# Nanobody design against a Bacillaceae uridine kinase

The target is uridine kinase from Bacillaceae: MDNKVIVIGAVAGGGKTTITNHLVNCFTNAKALYFDDYDFDGPNDIISWVNNGADYNDWDLQPLLADVNVLKDRYRFIIVDYPFAYQNKQLSPLIDLAVFIDTPLDIALARRILRDDQNKLTEQIFTDLGHYLDAGRDGYTQMLKCIKPNSDVVINGCQSVKAITDEIIMHMMRSNVDHC

The starting nanobody, numbered sequentially along the chain: QVQLVESGGGVVQPGRSLRLSCAASGSNYVILLMGWYRQAPGKQRELVASILTSNGITNYADSVKGRFTISRDNSKNTMYLQMNSLKPEDTAVYYCYANAINRALYLFGTSDAYWGQGTQVTVSS

Backbone model:
């Protein structure tokens, strides 16, 4: 079976989960996986890991990799909500298309708060904003610097869900597979 | 998962003191904030005090300012609530509370809320 593994990246609030869900629903032969559903083995001291360059290869993604390999026997499209594009050596060889949804950080932050604040205590919202200022914004800036350029396709995240997904489908349906 | 275990509750006379402790444990998480909520019979759960793990900034409910002090041992995921000059209106179940983020999502994610089982504080003559 000719299958493709498509990874969808964005900063938090940038649309990657919404787009992943919409894409899966466009096909009867697609299945989605979500990075956030896993507990990965990796560095114990996170502050030290961040300060030493936040190397994404320090995380063992085997649980996600195993699920991708199982689904490749059953589905034409495996769509993964996934932040690293080609930067992690375990998953990189399985990726056929890396898409980055390019949403400005201020819009992504506002979307995240408006979407998430319905079910959060005020303390959670303020804690998450504080974390954003202490670490998260720098992480997203690094993602824009290193992950976005490492992606095959960069799509404007300010478009409608339909416009973004139609553009992704166009790339998913290309017959040739680039060799790196 | 983060697990939170409270200790130090009890029955005391007005004007006396208690010290609550909360130990946080768990793998694959980073604690961003720890705090105490309380719930009196027939009332909503309310914030008492909180402390940010990154810089130690504290927040207190107006009703406890000057009487209660929150602190944290930076080398442990353990926090304390020193409750001085206790009043009958301080009677409640006190819940340890934490916001924590999955380690792999530290740069990209948001926190989840975690709660202890609660410890009873009763202030009565």
């Amino acid at each position: 079976m000719d299958n493709k593994v498509i990874v969808i990246g964005a900063v938090a609030g940038g649309g990657k989960t919404t787009i992943t869900n919409h894409l899966v629903n466009c096909f009867t032969n697609a299945k989605a996986l979500y990075f956030d559903d896993y507990d990965f083995d990796g560095p114990n001291d996170i502050i030290s890991w961040v300060n030493n360059g936040a190397d994404y290869n320090d995380w063992d993604l085997q649980p996600l990799l195993a699920d991708v390999n199982v689904l490749k026997d059953r589905y034409r499209f495996i769509i993964v909500d996934y932040p690293f594009a080609y930067q992690n050596k375990q998953l990189s060889p399985l990726i056929d298309l890396a898409v980055f949804i390019d949403t400005p950080l201020d819009i992504a932050l506002a979307r995240r708060i408006l979407r998430d604040d319905q079910n959060k205590l005020t303390e959670q919202i303020f804690t998450d904003l504080g974390h954003y200022l202490d670490a998260g914004r720098d992480g997203y800036t690094q993602m824009l610097k290193c992950i976005k350029p490492n992606s095959d396709v960069v799509i404007n995240g300010c478009q409608s869900v339909k416009a973004i997904t139609d553009e992704i489908i166009m790339h998913m349906m290309r017959s040739n597979v680039d060799h790196c | 998962q983060v697990q939170l275990v409270e200790s130090g509750g009890g029955v005391v006379q007005p004007g006396r003191s208690l010290r609550l402790s909360c130990a946080a444990s768990g793998s694959n998480y980073v604690i961003l904030l720890m705090g105490w909520y309380r719930q009196a019979p027939g009332k909503q759960r309310e914030l008492v005090a909180s402390i940010l793990t990154s810089n130690g900034i504290t927040n207190y409910a107006d009703s406890v300012k000057g009487r209660f002090t929150i602190s944290r041992d930076n080398s442990k995921n353990t926090m304390y609530l020193q409750m001085n000059s206790l009043k009958p209106e301080d009677t409640a179940v006190y819940y340890c509370y934490a916001n924590a983020i999955n380690r792999a999502l530290y740069l990209f994610g948001t926190s989840d809320a975690y709660w202890g089982q609660g410890t009873q504080v009763t202030v009565s003559s």

All structures and binding outcomes here are computational predictions, not laboratory measurements.

## The binder's CDR3 and CDR1

The first mutant carries R103→S in CDR3, and the modelled interface improves. Arginine hydrogen-bonds to the backbone of the target's G42 and P43; serine gives up those bonds but still rests against the target's I46 and W59. The contacts do not explain the gain. This mutant becomes the reference, the design on which further substitutions are made.

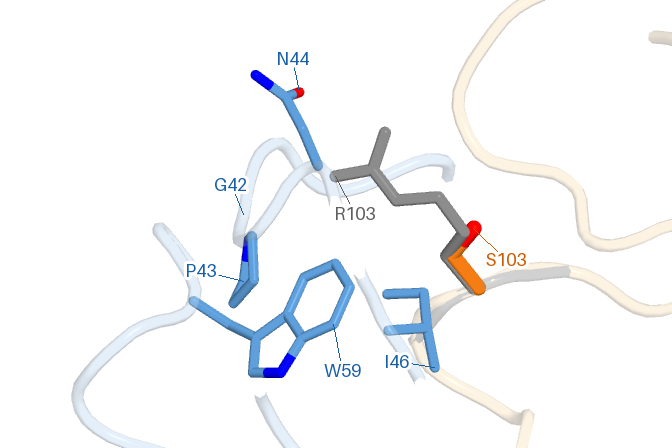
R103→S, with the old side chain in gray, the new one in orange and the target's G42, P43, N44, I46 and W59 in blue. The close-ups each come from a single predicted structure, whose polar contacts are dashed; only those that persist from model to model count as bonds in the text.

With N28→R and L33→Q in CDR1 and A104→E in CDR3, the modelled interface deteriorates sharply. No reliable binding mode is predicted. In the reference, N28 hydrogen-bonds to the target's D39, L33 grazes its E123 and T127, and A104 lies against its W59. Glutamate may be ill suited to an aromatic surface near acidic residues, but the three substitutions cannot be judged separately.

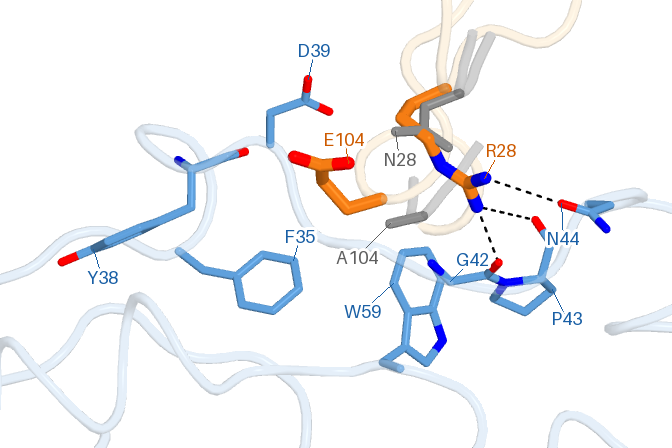
A104→E and N28→R near the target's F35, Y38, D39 and W59.

L33→Y alone also makes the modelled interface deteriorate severely, leaving the nanobody's placement uncertain. Leucine only brushes the target's E123 and T127, so little direct contact is at stake. Perhaps the larger ring does not fit, or disturbs the neighboring loops. Light contact does not mean that a position is free to vary.

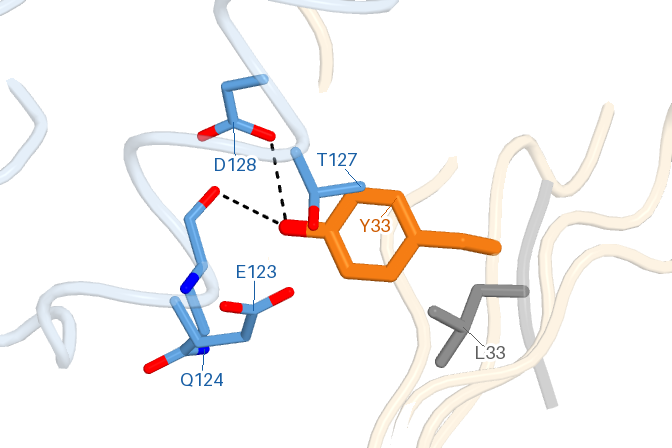
L33→Y beside the target's E123, Q124, T127 and D128.

## CDR3 and the target's nonpolar surface

The next mutant combines I101→V, Y106→A and L107→F, and the modelled interface deteriorates greatly. The binder's I101 has only a glancing contact with the target's H131, but Y106 covers the target's I46, I47, V50, H131 and A135, while L107 meets its W49, V50 and A135. Removing the tyrosine ring plausibly empties much of this patch, though there is no trustworthy model of the mutant to confirm it.

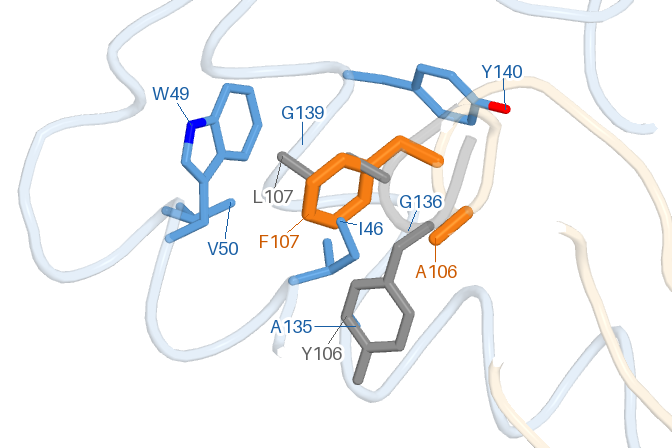
L107→F and Y106→A among the target's I46, W49, V50 and A135.

Under S103→P, Y106→L and L107→K, the modelled interface deteriorates. The nanobody shifts: P103 makes a backbone hydrogen bond with the target's I46, and L106 lies against its F35, I46, W59, P83 and F84, away from H131. K107 merely skims the target's Y140 and leaves the W49 and V50 patch, which probably suits a hydrocarbon better than a charge. The binder's A104 also loses touch with the target's W59.

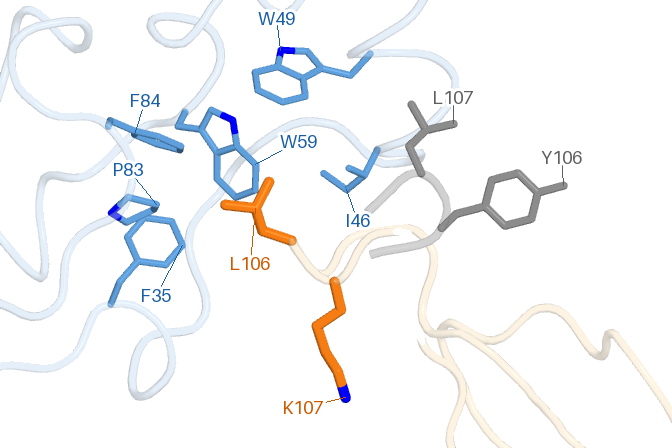
Y106→L and L107→K, with the old binder laid onto the new pose, near the target's F35, I46, W49, W59 and F84.

L32→N, F108→M and T110→N come next. The modelled interface deteriorates markedly, and no dependable complex emerges. In the reference, L32 contacts the target's T127 and H131, T110 contacts its R112 and D128, and F108 nestles among its Y56, F84, G139, Y140 and M143. Flexible methionine may fill that aromatic pocket less well than a flat ring, although either asparagine could also be responsible.

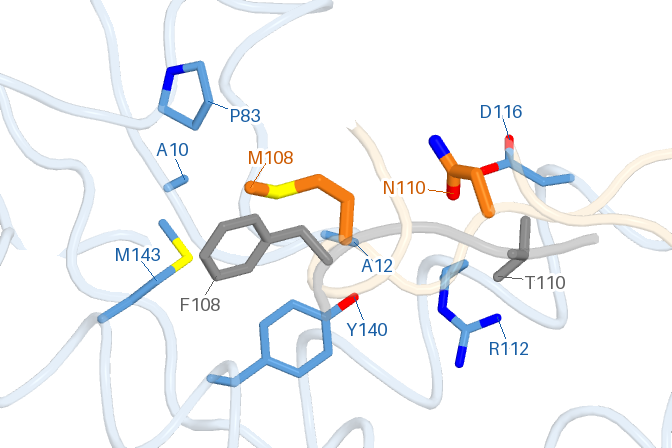
F108→M and T110→N near the target's R112, Y140 and M143.

Pairing N99→E with Y106→W makes the modelled interface deteriorate steeply. The binder's N99 normally touches the target's Q124 and hydrogen-bonds to its T127; glutamate would bring negative charge near the target's E123 and D128. Tryptophan keeps position 106 aromatic but may be too wide for the tyrosine's site. With the mutant's position unresolved, both explanations are conjecture.

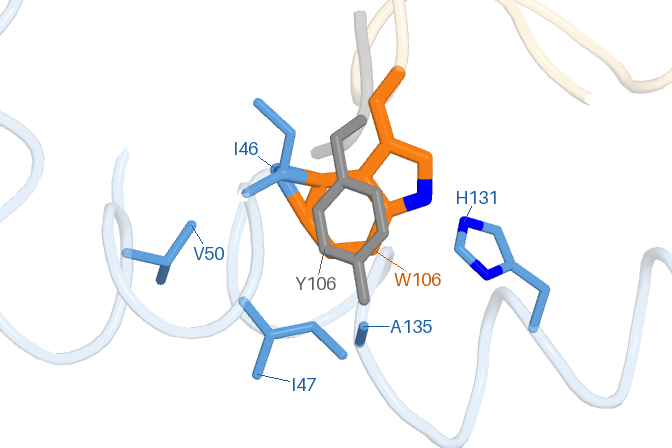
Y106→W against the target's I46, I47, V50, H131 and A135.

For Y97→F, Y106→I and F108→R, the modelled interface again deteriorates heavily, with no credible arrangement of the two proteins. The binder's Y97, which leans on the target's L121, loses only a hydroxyl. The other substitutions remove two rings with broad contacts and put a charge where F108 occupied a largely nonpolar pocket, so they are the likelier causes.

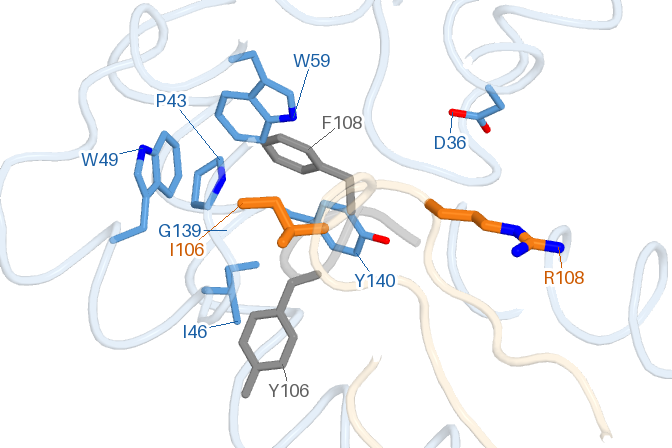
F108→R and Y106→I with the target's I46, W49, W59, G139 and Y140.

A mutant bearing N28→V and G109→D sees the modelled interface deteriorate drastically. It cannot be placed with confidence. Valine cannot reproduce the side-chain hydrogen bonding open to N28, whose partner is the target's D39. G109 passes lightly over the target's H131 and Y140, and glycine may provide clearance or a backbone bend that aspartate cannot. The reference remains the R103→S mutant.

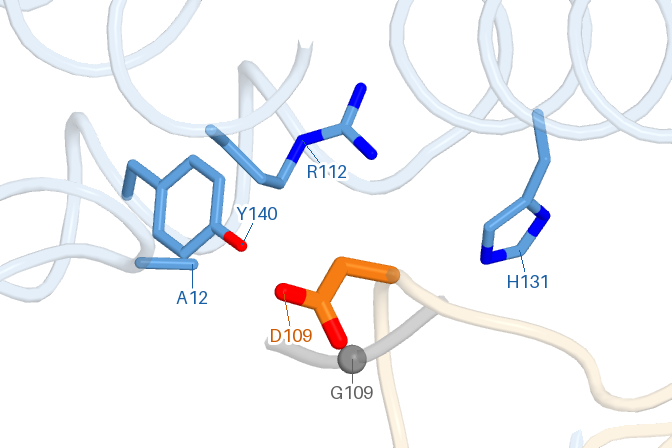
G109→D, with the mutant laid onto the earlier design's pose, near the target's A12, R112, H131 and Y140.

## Around the target's W59, D39 and E123

With N99→F and A104→F, the modelled interface is essentially unchanged. F99 loses the hydrogen bond to the target's T127 but spreads over its L121, E123, Q124 and T127. F104 adds the target's F35 and F84 to the existing W59 contact. Elsewhere, new hydrogen bonds form, while the binder's V30, Y97 and S103 each lose packing. The gains and losses may cancel, and the pair is not kept.

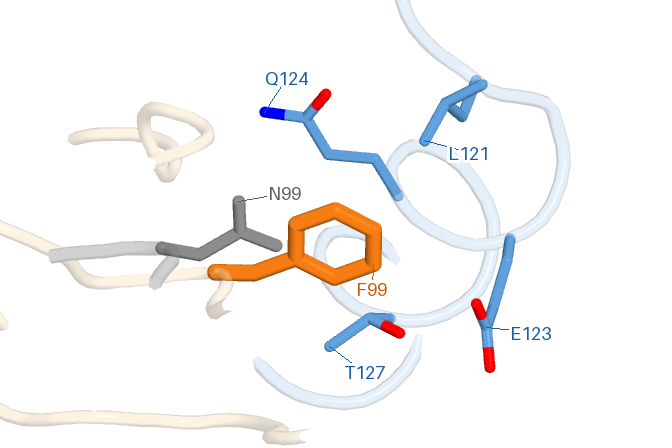
N99→F beside the target's L121, E123, Q124 and T127.

When S50→T and L52→M in CDR2 accompany A104→G, the modelled interface deteriorates substantially. T50 loses serine's hydrogen bond to the target's E123, and M52 finds no lasting partner. G104 hardly reaches the target's F35, F40 and W59, and neighboring S103 comes away from its I46 and W59. A looser loop may contribute, and new contacts from the binder's S54 and L107 evidently do not compensate.

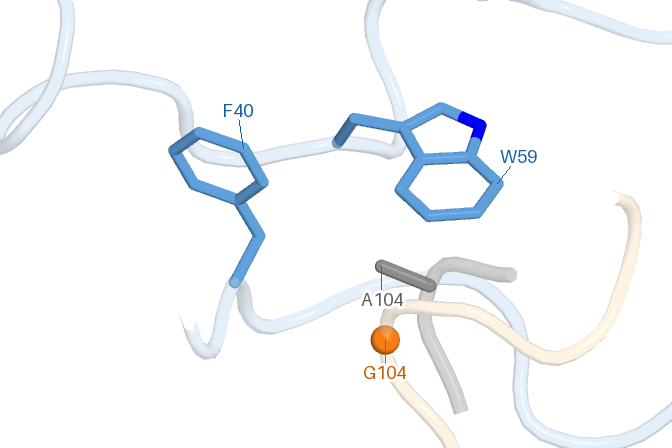
A104→G near the target's F40 and W59.

S103→K, L105→S and Y106→F together cause the modelled interface to deteriorate sharply. No convincing complex is predicted. In the reference, S103 meets the target's I46 and W59, and L105 lies on its F35 and D36, a surface that serine would cover less well. F106 keeps the ring and lacks only the hydroxyl, but this combination cannot show whether that hydroxyl matters.

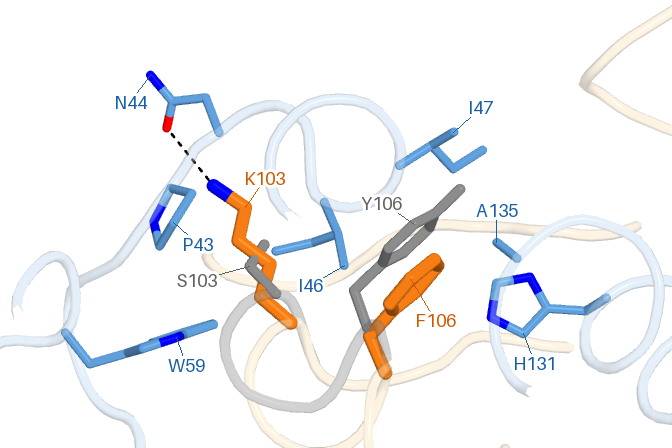
Y106→F and S103→K near the target's P43, I46, W59 and H131.

On combining N28→R, S103→R and A104→F, the modelled interface improves. R28 keeps a hydrogen bond to the target's D39, at its backbone, and adds salt bridges to D39 and D41. The restored R103 hydrogen-bonds to the target's N44 while retaining I46 and W59. F104 reaches beyond W59 to the target's F35, Y38 and F40. Charge pairing and aromatic packing both plausibly help, though neither is isolated. All three substitutions enter the new reference.

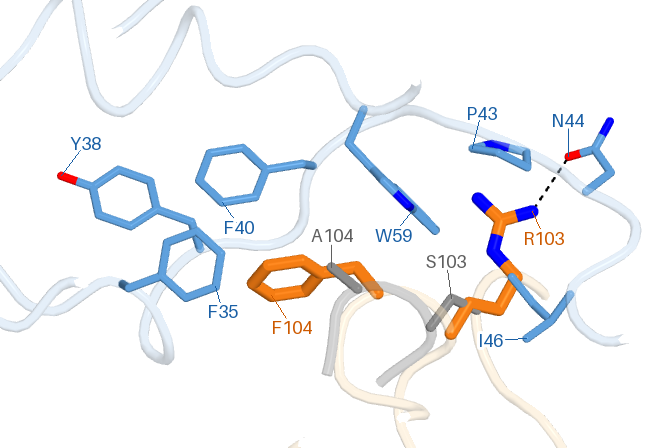
A104→F and S103→R among the target's F35, Y38, F40, N44, I46 and W59.

## The target's L121 to D128 and the flanks of CDR3

N99→F is now tested alone, and the modelled interface deteriorates. The ring again trades a hydrogen bond to the target's T127 for wider contact, taking in L121 and E123. The binder's Y97 and S111 gain hydrogen bonds, but its V30, Y97 and F108 lose packing against the target's I46, L121 and Y56, respectively. A local gain may thus be paid for across the interface.

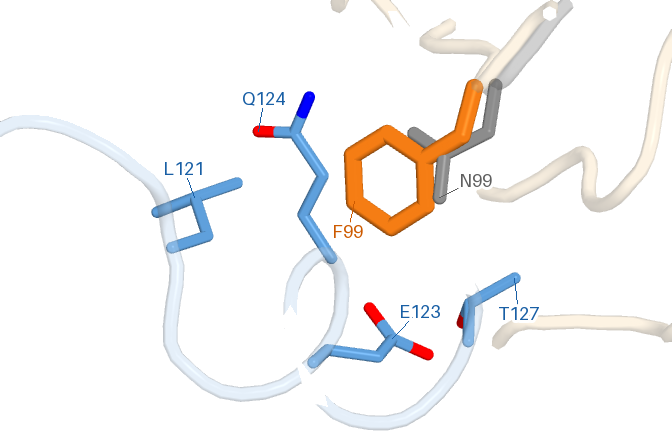
N99→F with the target's L121, E123, Q124 and T127.

When N99→F is joined by N102→K, the modelled interface improves. F99 covers the same residues as before. K102 exchanges asparagine's hydrogen bond to the target's D39 for bonds to the backbone of its D36 and Y38. This time the binder's V30 keeps the target's I46 and F108 keeps Y56, though it loses M143; T110 gains a hydrogen bond to the target's K120.

Only K102 distinguishes this mutant from the previous one, so lysine earns the credit in the presence of F99. Its long, positive side chain probably suits the carbonyls of this acidic stretch. Both substitutions pass into the reference.

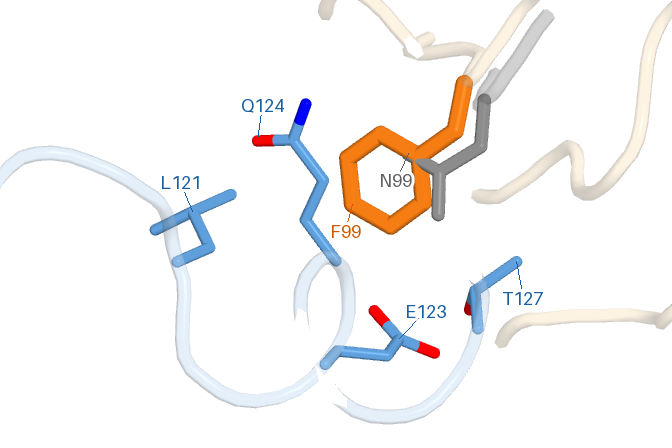
N99→F against the target's L121, E123, Q124 and T127.

R28→E with F99→L leaves the modelled interface about level. E28 holds no steady contact, giving up arginine's links to the target's D39 and D41, while L99 keeps only the target's Q124 and T127. Neighbors appear to compensate: K102 forms a salt bridge with the target's D39, Y97 returns to its L121, and the binder's framework Y37 hydrogen-bonds to its E123. The reference stands.

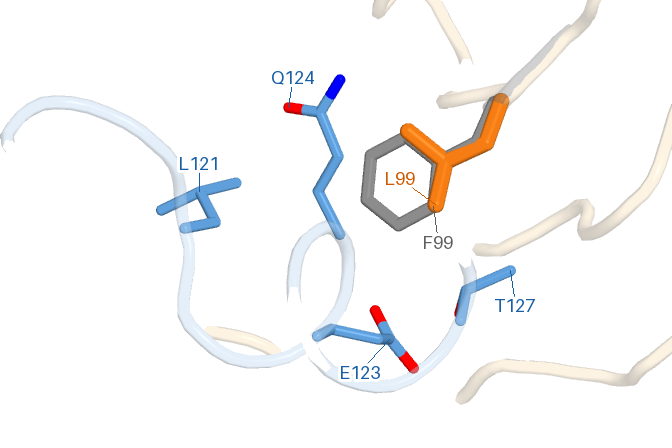
F99→L beside the target's L121, E123, Q124 and T127.

Introducing G109→E and S111→Y makes the modelled interface deteriorate severely, and the binding mode becomes uncertain. In the reference, S111 hydrogen-bonds to the target's Q124 and D128 through both side chain and backbone, a compact arrangement that tyrosine would probably disrupt. Glutamate, like aspartate earlier, may also crowd the space that G109 leaves beside the target's H131 and Y140.

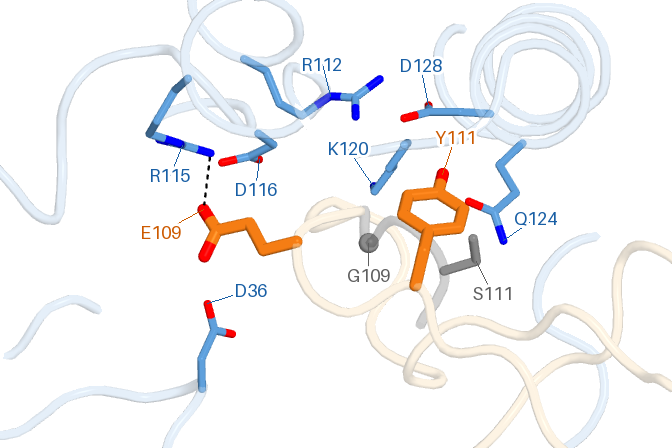
S111→Y and G109→E near the target's R112, K120, Q124 and D128.

With T53→V, I101→V and L107→A, the modelled interface deteriorates. Position 53 makes no stable contact either way, and V101 loses a faint one with the target's H131. A107 no longer reaches the target's W49 and V50, and only brushes its A135, G136, G139 and Y140. F108 regains the target's M143 but loses F84. Shortening leucine is the most visible explanation, though it is not tested alone.

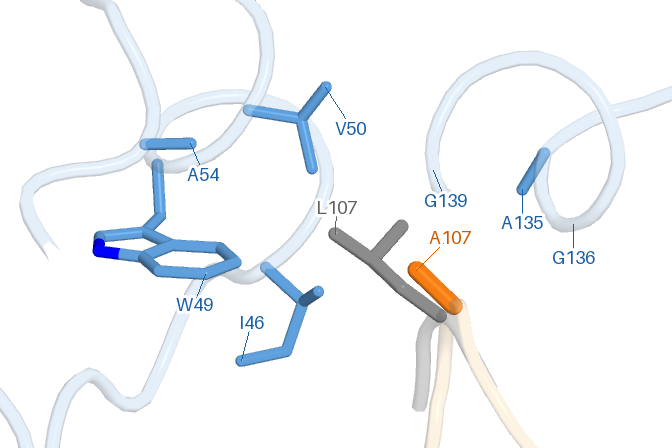
L107→A near the target's W49, V50, A135 and G139.

## The whole interface

The best design is the reference obtained with N99→F and N102→K. It differs from the start by N28→R, N99→F, N102→K and A104→F, with arginine back at 103. Its modelled interface improves greatly on the starting one and is predicted with confidence.

Its sequence is: QVQLVESGGGVVQPGRSLRLSCAASGSRYVILLMGWYRQAPGKQRELVASILTSNGITNYADSVKGRFTISRDNSKNTMYLQMNSLKPEDTAVYYCYAFAIKRFLYLFGTSDAYWGQGTQVTVSS

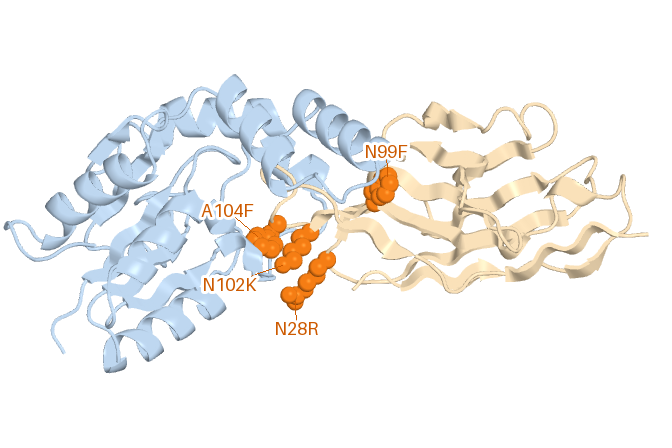
The final complex, with the target in pale blue, the binder in pale orange and side chains that differ from the start as orange spheres.

The predictions favor a CDR3 with a continuous run of large hydrophobic side chains. F104 meets the target's F35, Y38, F40 and W59, with L105 alongside. Y106 and L107 cover the target's I46, I47, W49, V50, H131 and A135, and F108 sits among its Y56, F84 and Y140. Every mutant that alters positions 105 to 108 fares worse, although each carries several substitutions.

Beside the target's acidic D36 to D41 stretch, the models favor long, positive side chains. K102 has the clearest support, while R28 appears replaceable. Position 103 accepts serine or arginine, depending on context. Along the target's E123 to D128, the favored design uses the hydroxyls of S50, Y97 and S111 for hydrogen bonds, and F99 belongs to an improved design only alongside K102.

The predictions argue against tyrosine at binder position 33 and, less directly, against acidic residues at 104 or 109, bulk at 111, and small or charged replacements within the hydrophobic run.